# Side-chain substitutions in a minibinder against GrdX

The target is the GrdX protein of Facklamia hominis.

Target sequence: MQIITNNPMVKEKIKSCPVEFIDGTYADVFKETKRLVVEERLVILTHPLSGSIKPNETYYKSILITTTQLQQIDMESLDLIDNALDVYEKFNKNRKTPQWTPQILEDFADIDLDLIENALSRIRFSPELRFK

Starting binder sequence: SPLDWPEMLEGIHAQKTATSARNAYRRYMKDYDLSDGQQDILRAIYKRYERWLKAQGLDSDDDQ

A model of the two together, with the target as the first chain:
């Protein structure tokens, strides 16, 4: 398993699996994840729009994916990431992410870290729970 | 005039004690029609800040 993220707190604090850090936007995380699904046939393990947090409220996103390739593209992963990009576009077009203070940005980074840490723990304990 | 969503989050960090942070959190949850995502965000930010305030010994207004 590996994490694709733009969250510097995830890059710094997660030592239990490989982390690919994207120095970019929330959307850049989705685009790299799609590239890995299509080009490297990797599988998405956490819903790209997991939780109740809307994509236009935070700058940070972390996604857990496999490191082992399939023989063919995983169509469920492709449908998940394509839908996530469509939803992100609609939210970003209608409302911009607020200009958060540095303190609030750090809070959002910590929320994202907590979400991905919980997903790592859940999936390692019960791999069948990967979308929860 | 009512607070907007960014002002509520900033309002949590404006509190000087864990007690006042809790009171602000409860007031925002009661007085505003927040989405489920907004409620989750507000709770996470309040809990993180409350822990920090308690670690600084700032539990109540009397501790200032």
């Amino acid at each position: 398993m590996q994490i694709i993220t733009n969250n510097p707190m995830v890059k710094e604090k997660i030592k239990s699996c490989p982390v690919e850090f994207i120095d970019g936007t929330y959307a850049d995380v989705f685009k790299e994840t799609k590239r890995l699904v299509v080009e490297e046939r990797l599988v998405i393990l956490t819903h790209p729009l997991s939780g109740s947090i809307k994509p236009n409220e935070t700058y940070y996103k972390s996604i857990l994916i496999t490191t082992t390739q399939l023989q063919q593209i995983d169509m469920e992963s492709l449908d998940l990431i394509d839908n996530a990009l469509d939803v992100y576009e609609k939210f970003n077009k209608n409302r911009k992410t607020p200009q958060w203070t540095p303190q609030i940005l750090e809070d959002f980074a910590d929320i994202d870290l907590d979400l991905i840490e919980n997903a790592l723990s859940r999936i390692r304990f019960s791999p069948e729970l990967r979308f929860k | 005039s009512p607070l907007d969503w960014p002002e509520m989050l900033e309002g949590i960090h404006a509190q000087k004690t864990a007690t006042s942070a809790r009171n602000a959190y409860r007031r925002y949850m009661k007085d505003y029609d927040l989405s489920d995502g907004q409620q989750d965000i507000l709770r996470a930010i309040y809990k993180r800040y409350e822990r920090w305030l308690k670690a600084q010994g700032l539990d109540s207004d009397d501790d200032q």

All structures and binding changes described here are computed predictions, not experimental observations.

## 1. Pro6→Trp + Glu10→Ile

Applied to the starting binder, these substitutions were predicted to be highly detrimental. In the binder's first helix, Pro6 had rested against the target's Pro98 and Trp100, while Glu10 had grazed its Thr101 and Ile104. The candidate could not be placed reliably. Tryptophan may have been too bulky for the proline's site, but neither substitution was tested alone.

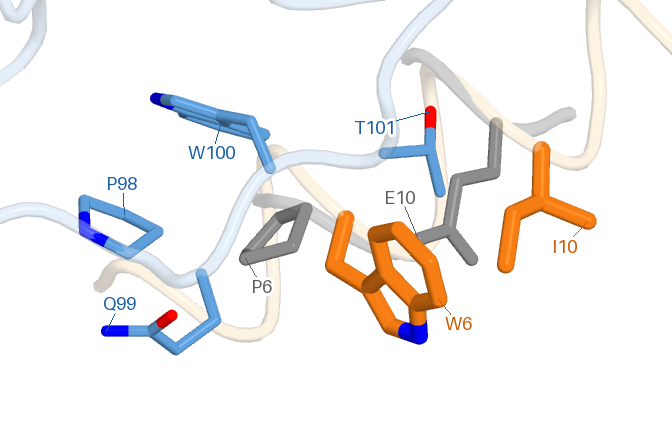
Pro6→Trp + Glu10→Ile laid onto the earlier pose near target Pro98, Trp100 and Thr101, with old side chains gray, new ones orange and target residues blue. The close-ups each come from a single predicted structure, whose polar contacts are dashed; some don't hold up in repeat predictions, and the text doesn't count them.

## 2. Asp4→Thr + Asp31→Glu

For this pair, predicted binding improved. Neither binder position 4, in a loop, nor position 31, in the second helix, touched the target consistently before or after, so contacts did not explain the gain. The candidate became the best design so far.

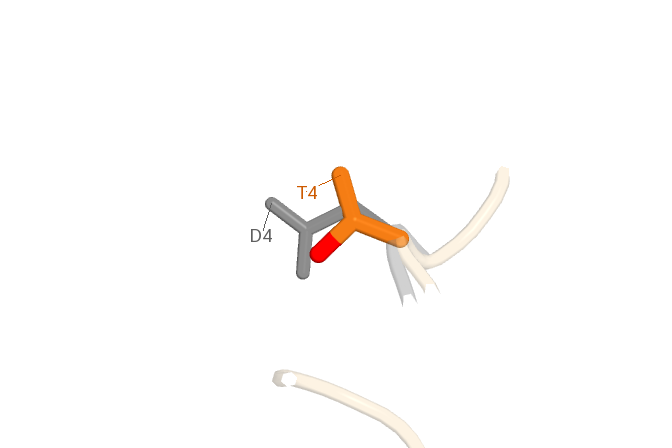
Asp4→Thr, with no target residue close enough to be drawn.

## 3. Glu10→Gln + Asp36→Arg

With these substitutions, the binder was expected to bind more tightly. Gln10 lay against the target's Thr101 as glutamate had, and Arg36, in the third helix, firmed up a marginal contact with the target's Ser52. The target's Glu57 gained a backbone hydrogen bond from binder Trp5, a hydrogen bond from Ser35 and contact with Gln38. Removing negative charge may have suited this acidic surface, though the credit could not be divided. Both substitutions were carried forward.

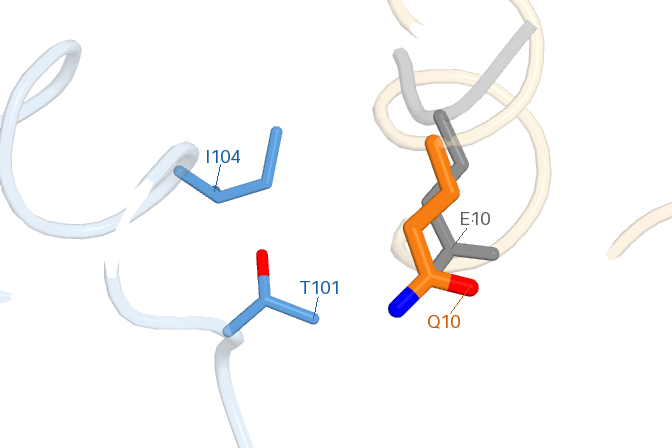
Glu10→Gln beside target Thr101 and Ile104.

## 4. Ile45→Val

This substitution was predicted to be detrimental to binding. Valine still met the target's Asp107 from the binder's third helix, but the new links from binder Trp5, Ser35 and Gln38 to the target's Glu57 disappeared. The shorter side chain perhaps altered how the binder sat. Ile45 stayed.

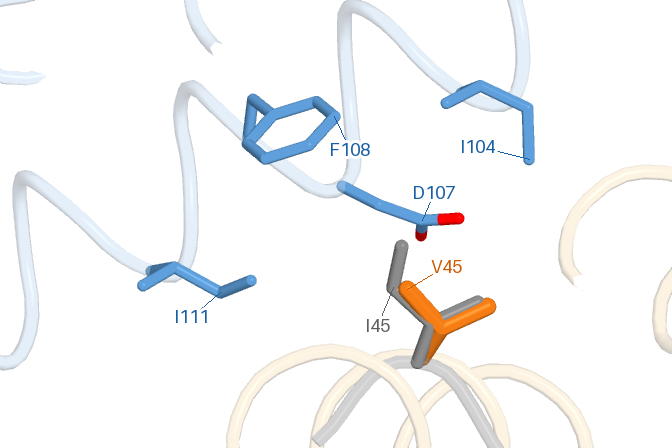
Ile45→Val among target Ile104, Asp107, Phe108 and Ile111.

## 5. Gln10→Tyr + Arg26→Glu

Here, modelled binding suffered severely, leaving no dependable arrangement of the complex. Binder Gln10 had touched the target's Thr101, whereas Arg26, in the second helix, had no lasting partner on the target. Either the bulky ring or the charge reversal could have been responsible, and both were discarded.

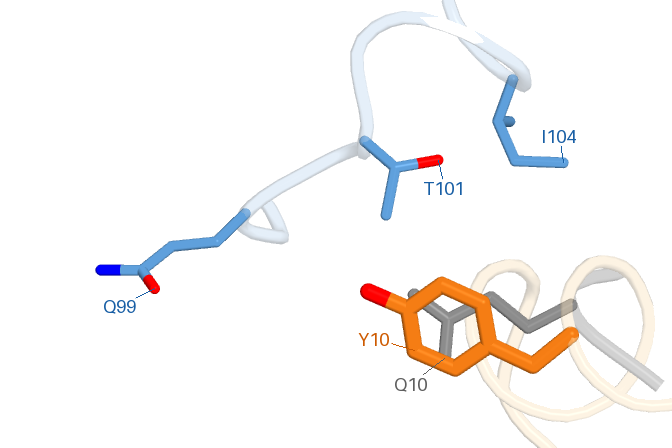
Gln10→Tyr laid onto the earlier pose near target Gln99, Thr101 and Ile104.

## 6. Leu9→Trp + Arg36→Leu

With this pair, the binder was predicted to bind far less tightly, and its position became uncertain. Leu9, in its first helix, had nestled among the target's Trp100, Ile104 and Phe108, and Arg36 had leaned on the target's Ser52. Tryptophan plausibly overfilled the hydrophobic site, although losing the arginine may also have mattered. Neither was retained.

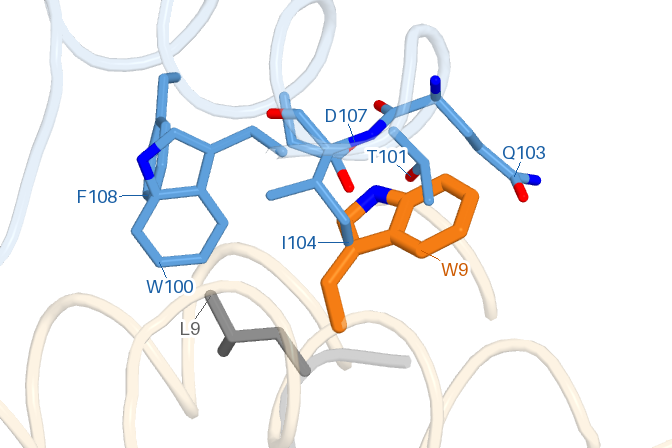
Leu9→Trp laid onto the earlier pose near target Trp100, Ile104 and Phe108.

## 7. Asp59→Val

Applied to the best design so far, this substitution was predicted to weaken binding. Neither side chain at this binder loop position engaged the target steadily. Binder His13 lost its close fit against the target's Gln103, but the contacts did not show why. Asp59 was kept.

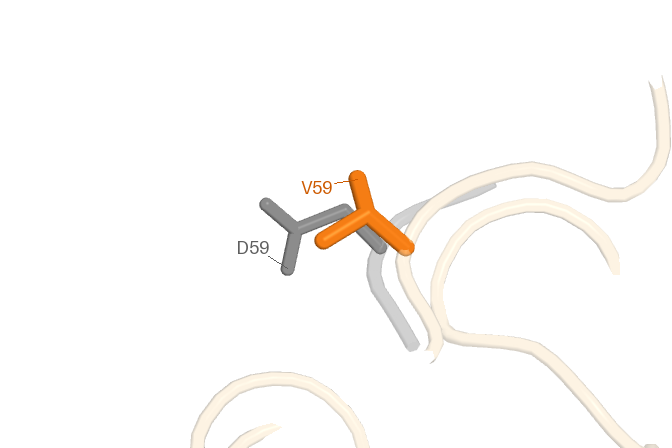
Asp59→Val, with no target residue near enough to be shown.

## 8. Tyr49→Arg

Computed binding suffered greatly from this substitution. Neither residue at this third-helix position made lasting target contact. Although binder Arg48 settled against the target's Asp107, binder Trp5, Pro6 and Leu9 lost their links to the target's Glu57, Pro98 and Phe108, respectively. Tyrosine may have helped support the first helix, and it remained.

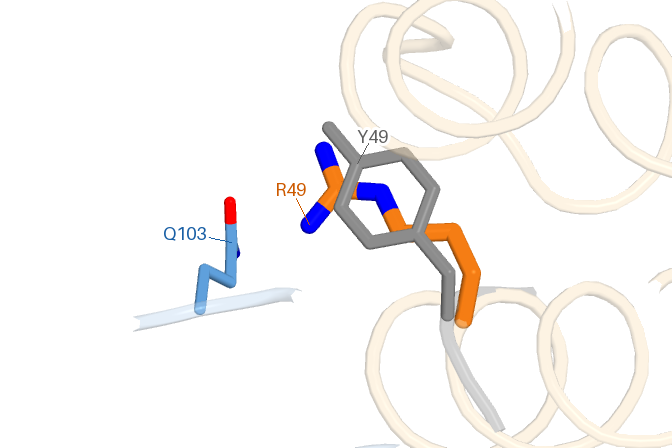
Tyr49→Arg near target Gln103.

## 9. Ala44→Val + Ile45→Lys

With these substitutions, the binder was expected to bind much more weakly, and no trustworthy pose emerged. Binder Ala44 had sat against the target's Ile111, and Ile45 against its Asp107. Valine may have crowded the former contact, or lysine may have introduced charge where a nonpolar side chain fitted better. The pair was dropped.

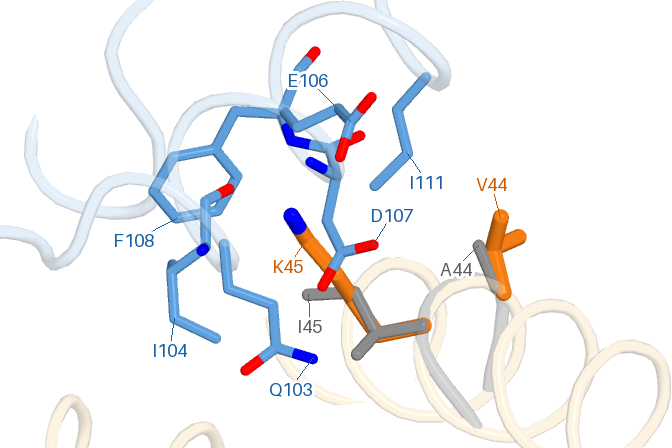
Ala44→Val + Ile45→Lys laid onto the earlier pose near target Asp107, Phe108 and Ile111.

## 10. Ile41→Tyr

This third-helix substitution was predicted to benefit binding. Isoleucine had touched the target's Ile53, Glu57 and Phe108; tyrosine left Glu57 but spanned Ile53, Thr58, Phe108 and Ile111. The larger ring probably filled this mostly hydrophobic patch more completely.

Nearby, binder Trp5 closed against the target's Glu57, Gln38 hydrogen-bonded to that residue, and Ile45 reached the target's Phe108. Hydrogen bonds from binder Ser35 to target Glu57 and binder Asp40 to target Ser52 were lost. The candidate became the best design so far.

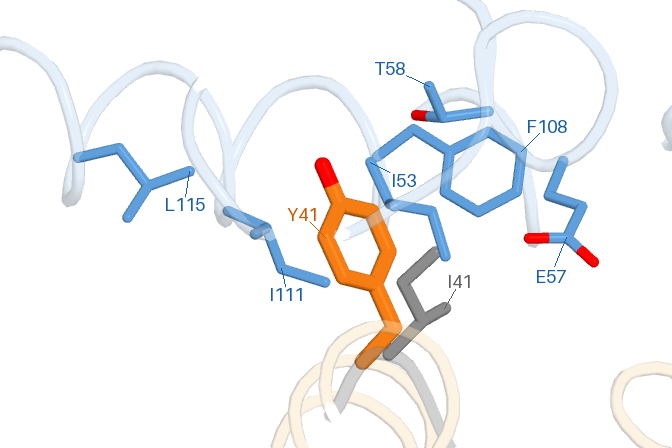
Ile41→Tyr among target Ile53, Thr58, Phe108 and Ile111.

## 11. Leu9→Thr

In this candidate, predicted binding fell sharply, and the binder could not be positioned with confidence. Small, polar threonine presumably failed to cover the target's Trp100, Ile104 and Phe108 as leucine had. Together with the earlier tryptophan candidate, this suggested a preference for a medium-sized hydrophobic residue. Leu9 stayed.

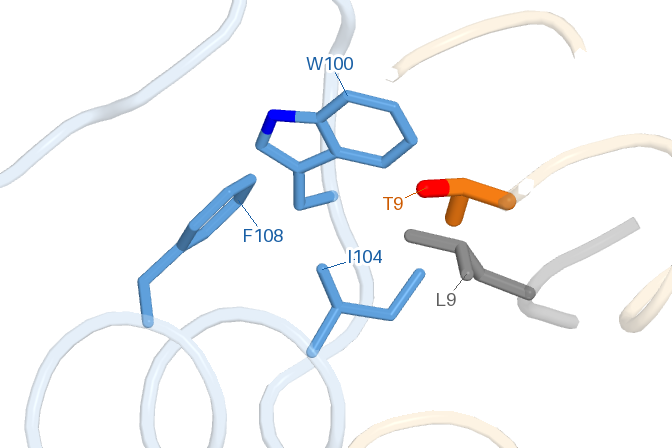
Leu9→Thr facing target Trp100, Ile104 and Phe108.

## 12. Tyr41→Phe + Tyr49→Trp

With this pair, the modelled binder held the target far less tightly. Phe41 kept the target's Ile53, Phe108 and Ile111 but not Thr58, while Trp49, like tyrosine, only brushed the target's Gln103. Binder Trp5 parted from target Glu57, and binder Leu9 from target Phe108. Similar losses had followed Tyr49→Arg, so the missing hydroxyl at position 41 could not be singled out. Both tyrosines remained.

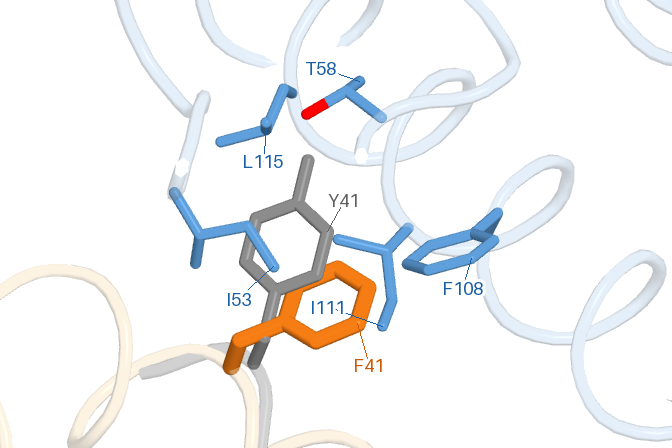
Tyr41→Phe among target Ile53, Thr58, Phe108 and Ile111.

## 13. Ile45→Ser

This substitution was predicted to be strongly detrimental. Isoleucine by then lay across the target's Asp107, Phe108 and Ile111; serine retained only Asp107, to which it hydrogen-bonded. Binder Trp5 shifted toward the target's Ile53, Trp100 and Phe108. Hydrogen bonds from binder Trp5 and Gln38 to target Glu57, and from binder His13 to target Asp107, broke. The new polar bond apparently could not replace hydrophobic bulk, and Ile45 was kept.

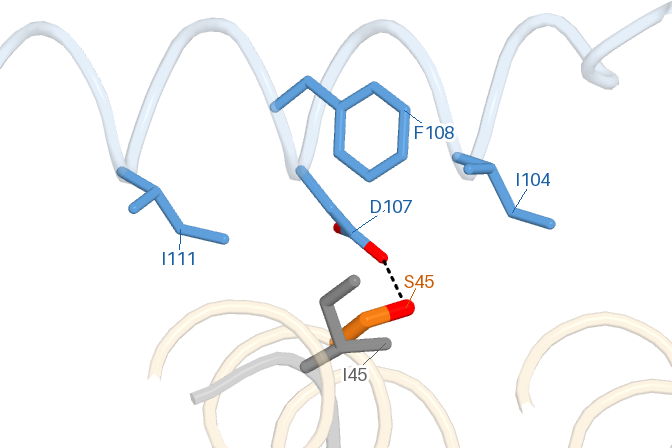
Ile45→Ser beside target Asp107, Phe108 and Ile111.

## 14. Tyr41→Leu

With leucine here, computed binding declined. It touched the target's Ile53, Glu57 and Ile111 but missed Thr58 and Phe108. Binder Ser35 replaced Gln38 in hydrogen-bonding to target Glu57, and binder Arg48 lost close contact with target Glu106. Hydrophobicity without tyrosine's reach seemed insufficient, and Tyr41 stayed.

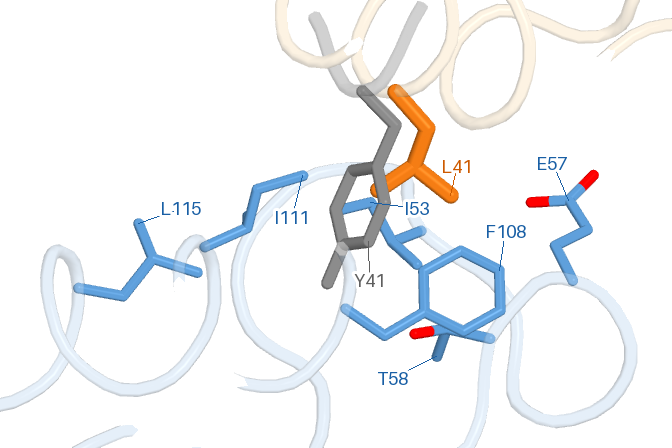
Tyr41→Leu among target Ile53, Glu57, Thr58, Phe108 and Ile111.

## 15. His13→Phe

With this substitution, the binder was expected to bind far less tightly, and its placement became unreliable. From the first helix, histidine had hydrogen-bonded to the target's Gln103 and Asp107. Phenylalanine offered a ring without nitrogens, probably leaving those polar groups unsatisfied. His13 was retained.

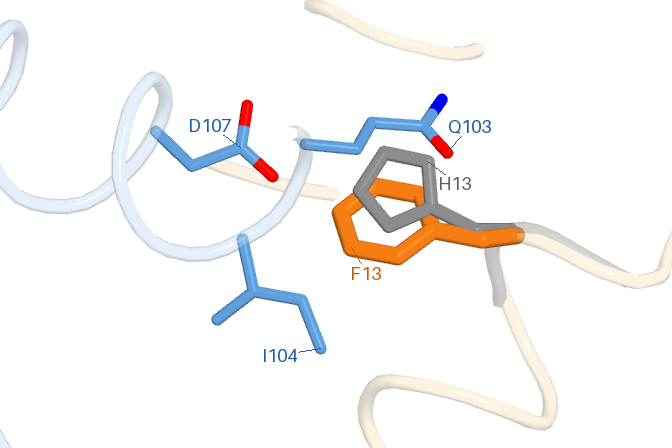
His13→Phe laid onto the earlier pose near target Gln103, Ile104 and Asp107.

## 16. Arg48→Asn

This substitution was predicted to be very damaging, with no convincing bound arrangement. From the binder's third helix, arginine had formed salt bridges with Glu106, Asp107 and Asp110 on a target helix. Short, neutral asparagine presumably lacked both the reach and the charge for this acidic cluster. Arg48 remained.

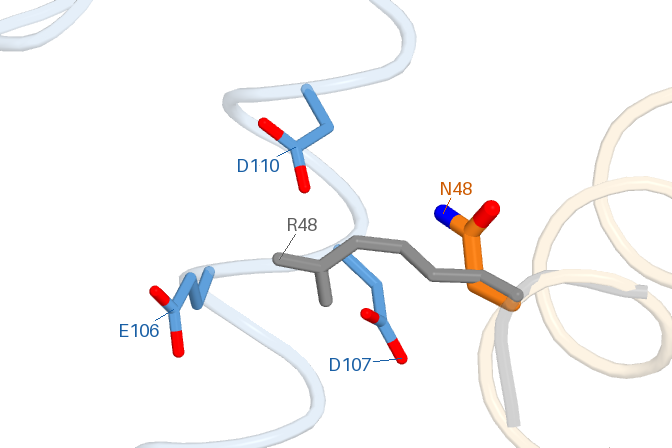
Arg48→Asn facing target Glu106, Asp107 and Asp110.

## 17. Trp5→Phe + Tyr41→Ile

For this pair, modelled binding suffered heavily. In the binder's first helix, Phe5 made no lasting target contact, lacking the indole NH that could bond to the target's Glu57 backbone. Ile41 kept the target's Ile53, Phe108 and Ile111 but lost Thr58. Binder Gln38 also left target Glu57, and binder Ile45 left target Phe108. Isoleucine at 41 had already ranked below tyrosine, so both substitutions may have contributed. Neither was kept.

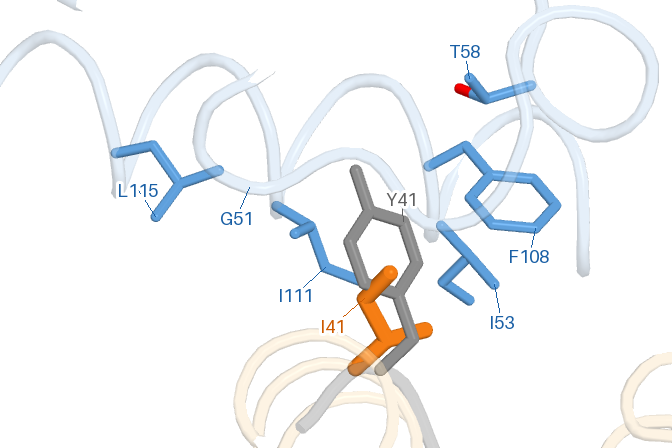
Tyr41→Ile among target Ile53, Thr58, Phe108 and Ile111.

## 18. Trp5→Ile

With this substitution, the binder was predicted to bind much less tightly, and no pose could be trusted. Tryptophan had both rested on the target's Glu57 and hydrogen-bonded to its backbone. Isoleucine, like phenylalanine, was smaller and had no side-chain donor, suggesting that size, hydrogen bonding or both mattered. Trp5 stayed.

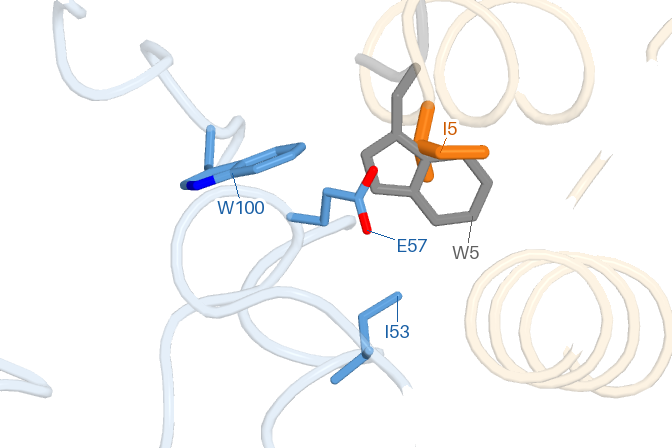
Trp5→Ile laid onto the earlier pose near target Ile53, Glu57 and Trp100.

## The resulting design

The best design overall was candidate 10, carrying Asp4→Thr + Glu10→Gln + Asp31→Glu + Asp36→Arg + Ile41→Tyr. It was predicted to bind far better than the starting binder, with a confidently modelled interface.

Final sequence: SPLTWPEMLQGIHAQKTATSARNAYRRYMKEYDLSRGQQDYLRAIYKRYERWLKAQGLDSDDDQ

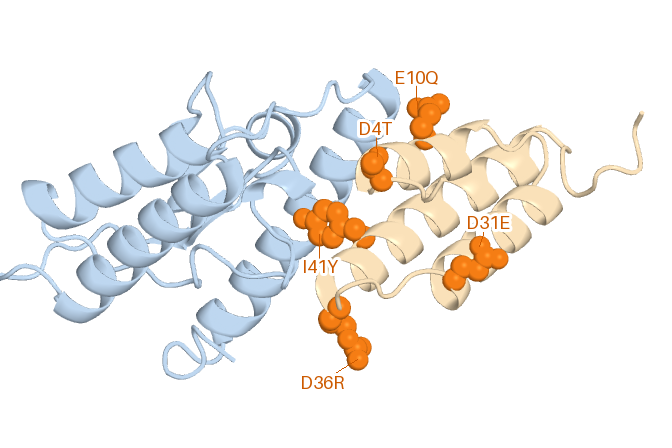
The final complex, with the target pale blue, the binder pale orange and side chains that differ from the start as orange spheres.

## What GrdX wants from a binder

The predictions favored close-fitting nonpolar contact from the binder's first and third helices: Leu9 against the target's Trp100, Ile104 and Phe108, Tyr41 across its Ile53, Thr58, Phe108 and Ile111, and Ile45 over its Asp107, Phe108 and Ile111. Compact binder residues Pro6 and Ala44 met the target's Pro98–Trp100 loop and Ile111, though each was changed only in a pair.

Around this core, they favored specific polar partners: a long, positive Arg48 for the target's Glu106, Asp107 and Asp110, a hydrogen-bonding His13 for its Gln103 and Asp107, and Trp5 for its Glu57 backbone, accompanied by binder Gln38.

They argued against smaller or polar residues at binder positions 9 and 45, aliphatic replacements for Tyr41, and removing the hydrogen-bonding or charged groups at 5, 13 and 48. Extra bulk at 6, 9 or 44 was suspect but never isolated. They also discouraged treating binder Tyr49 and Asp59 as freely replaceable merely because these made little or no target contact.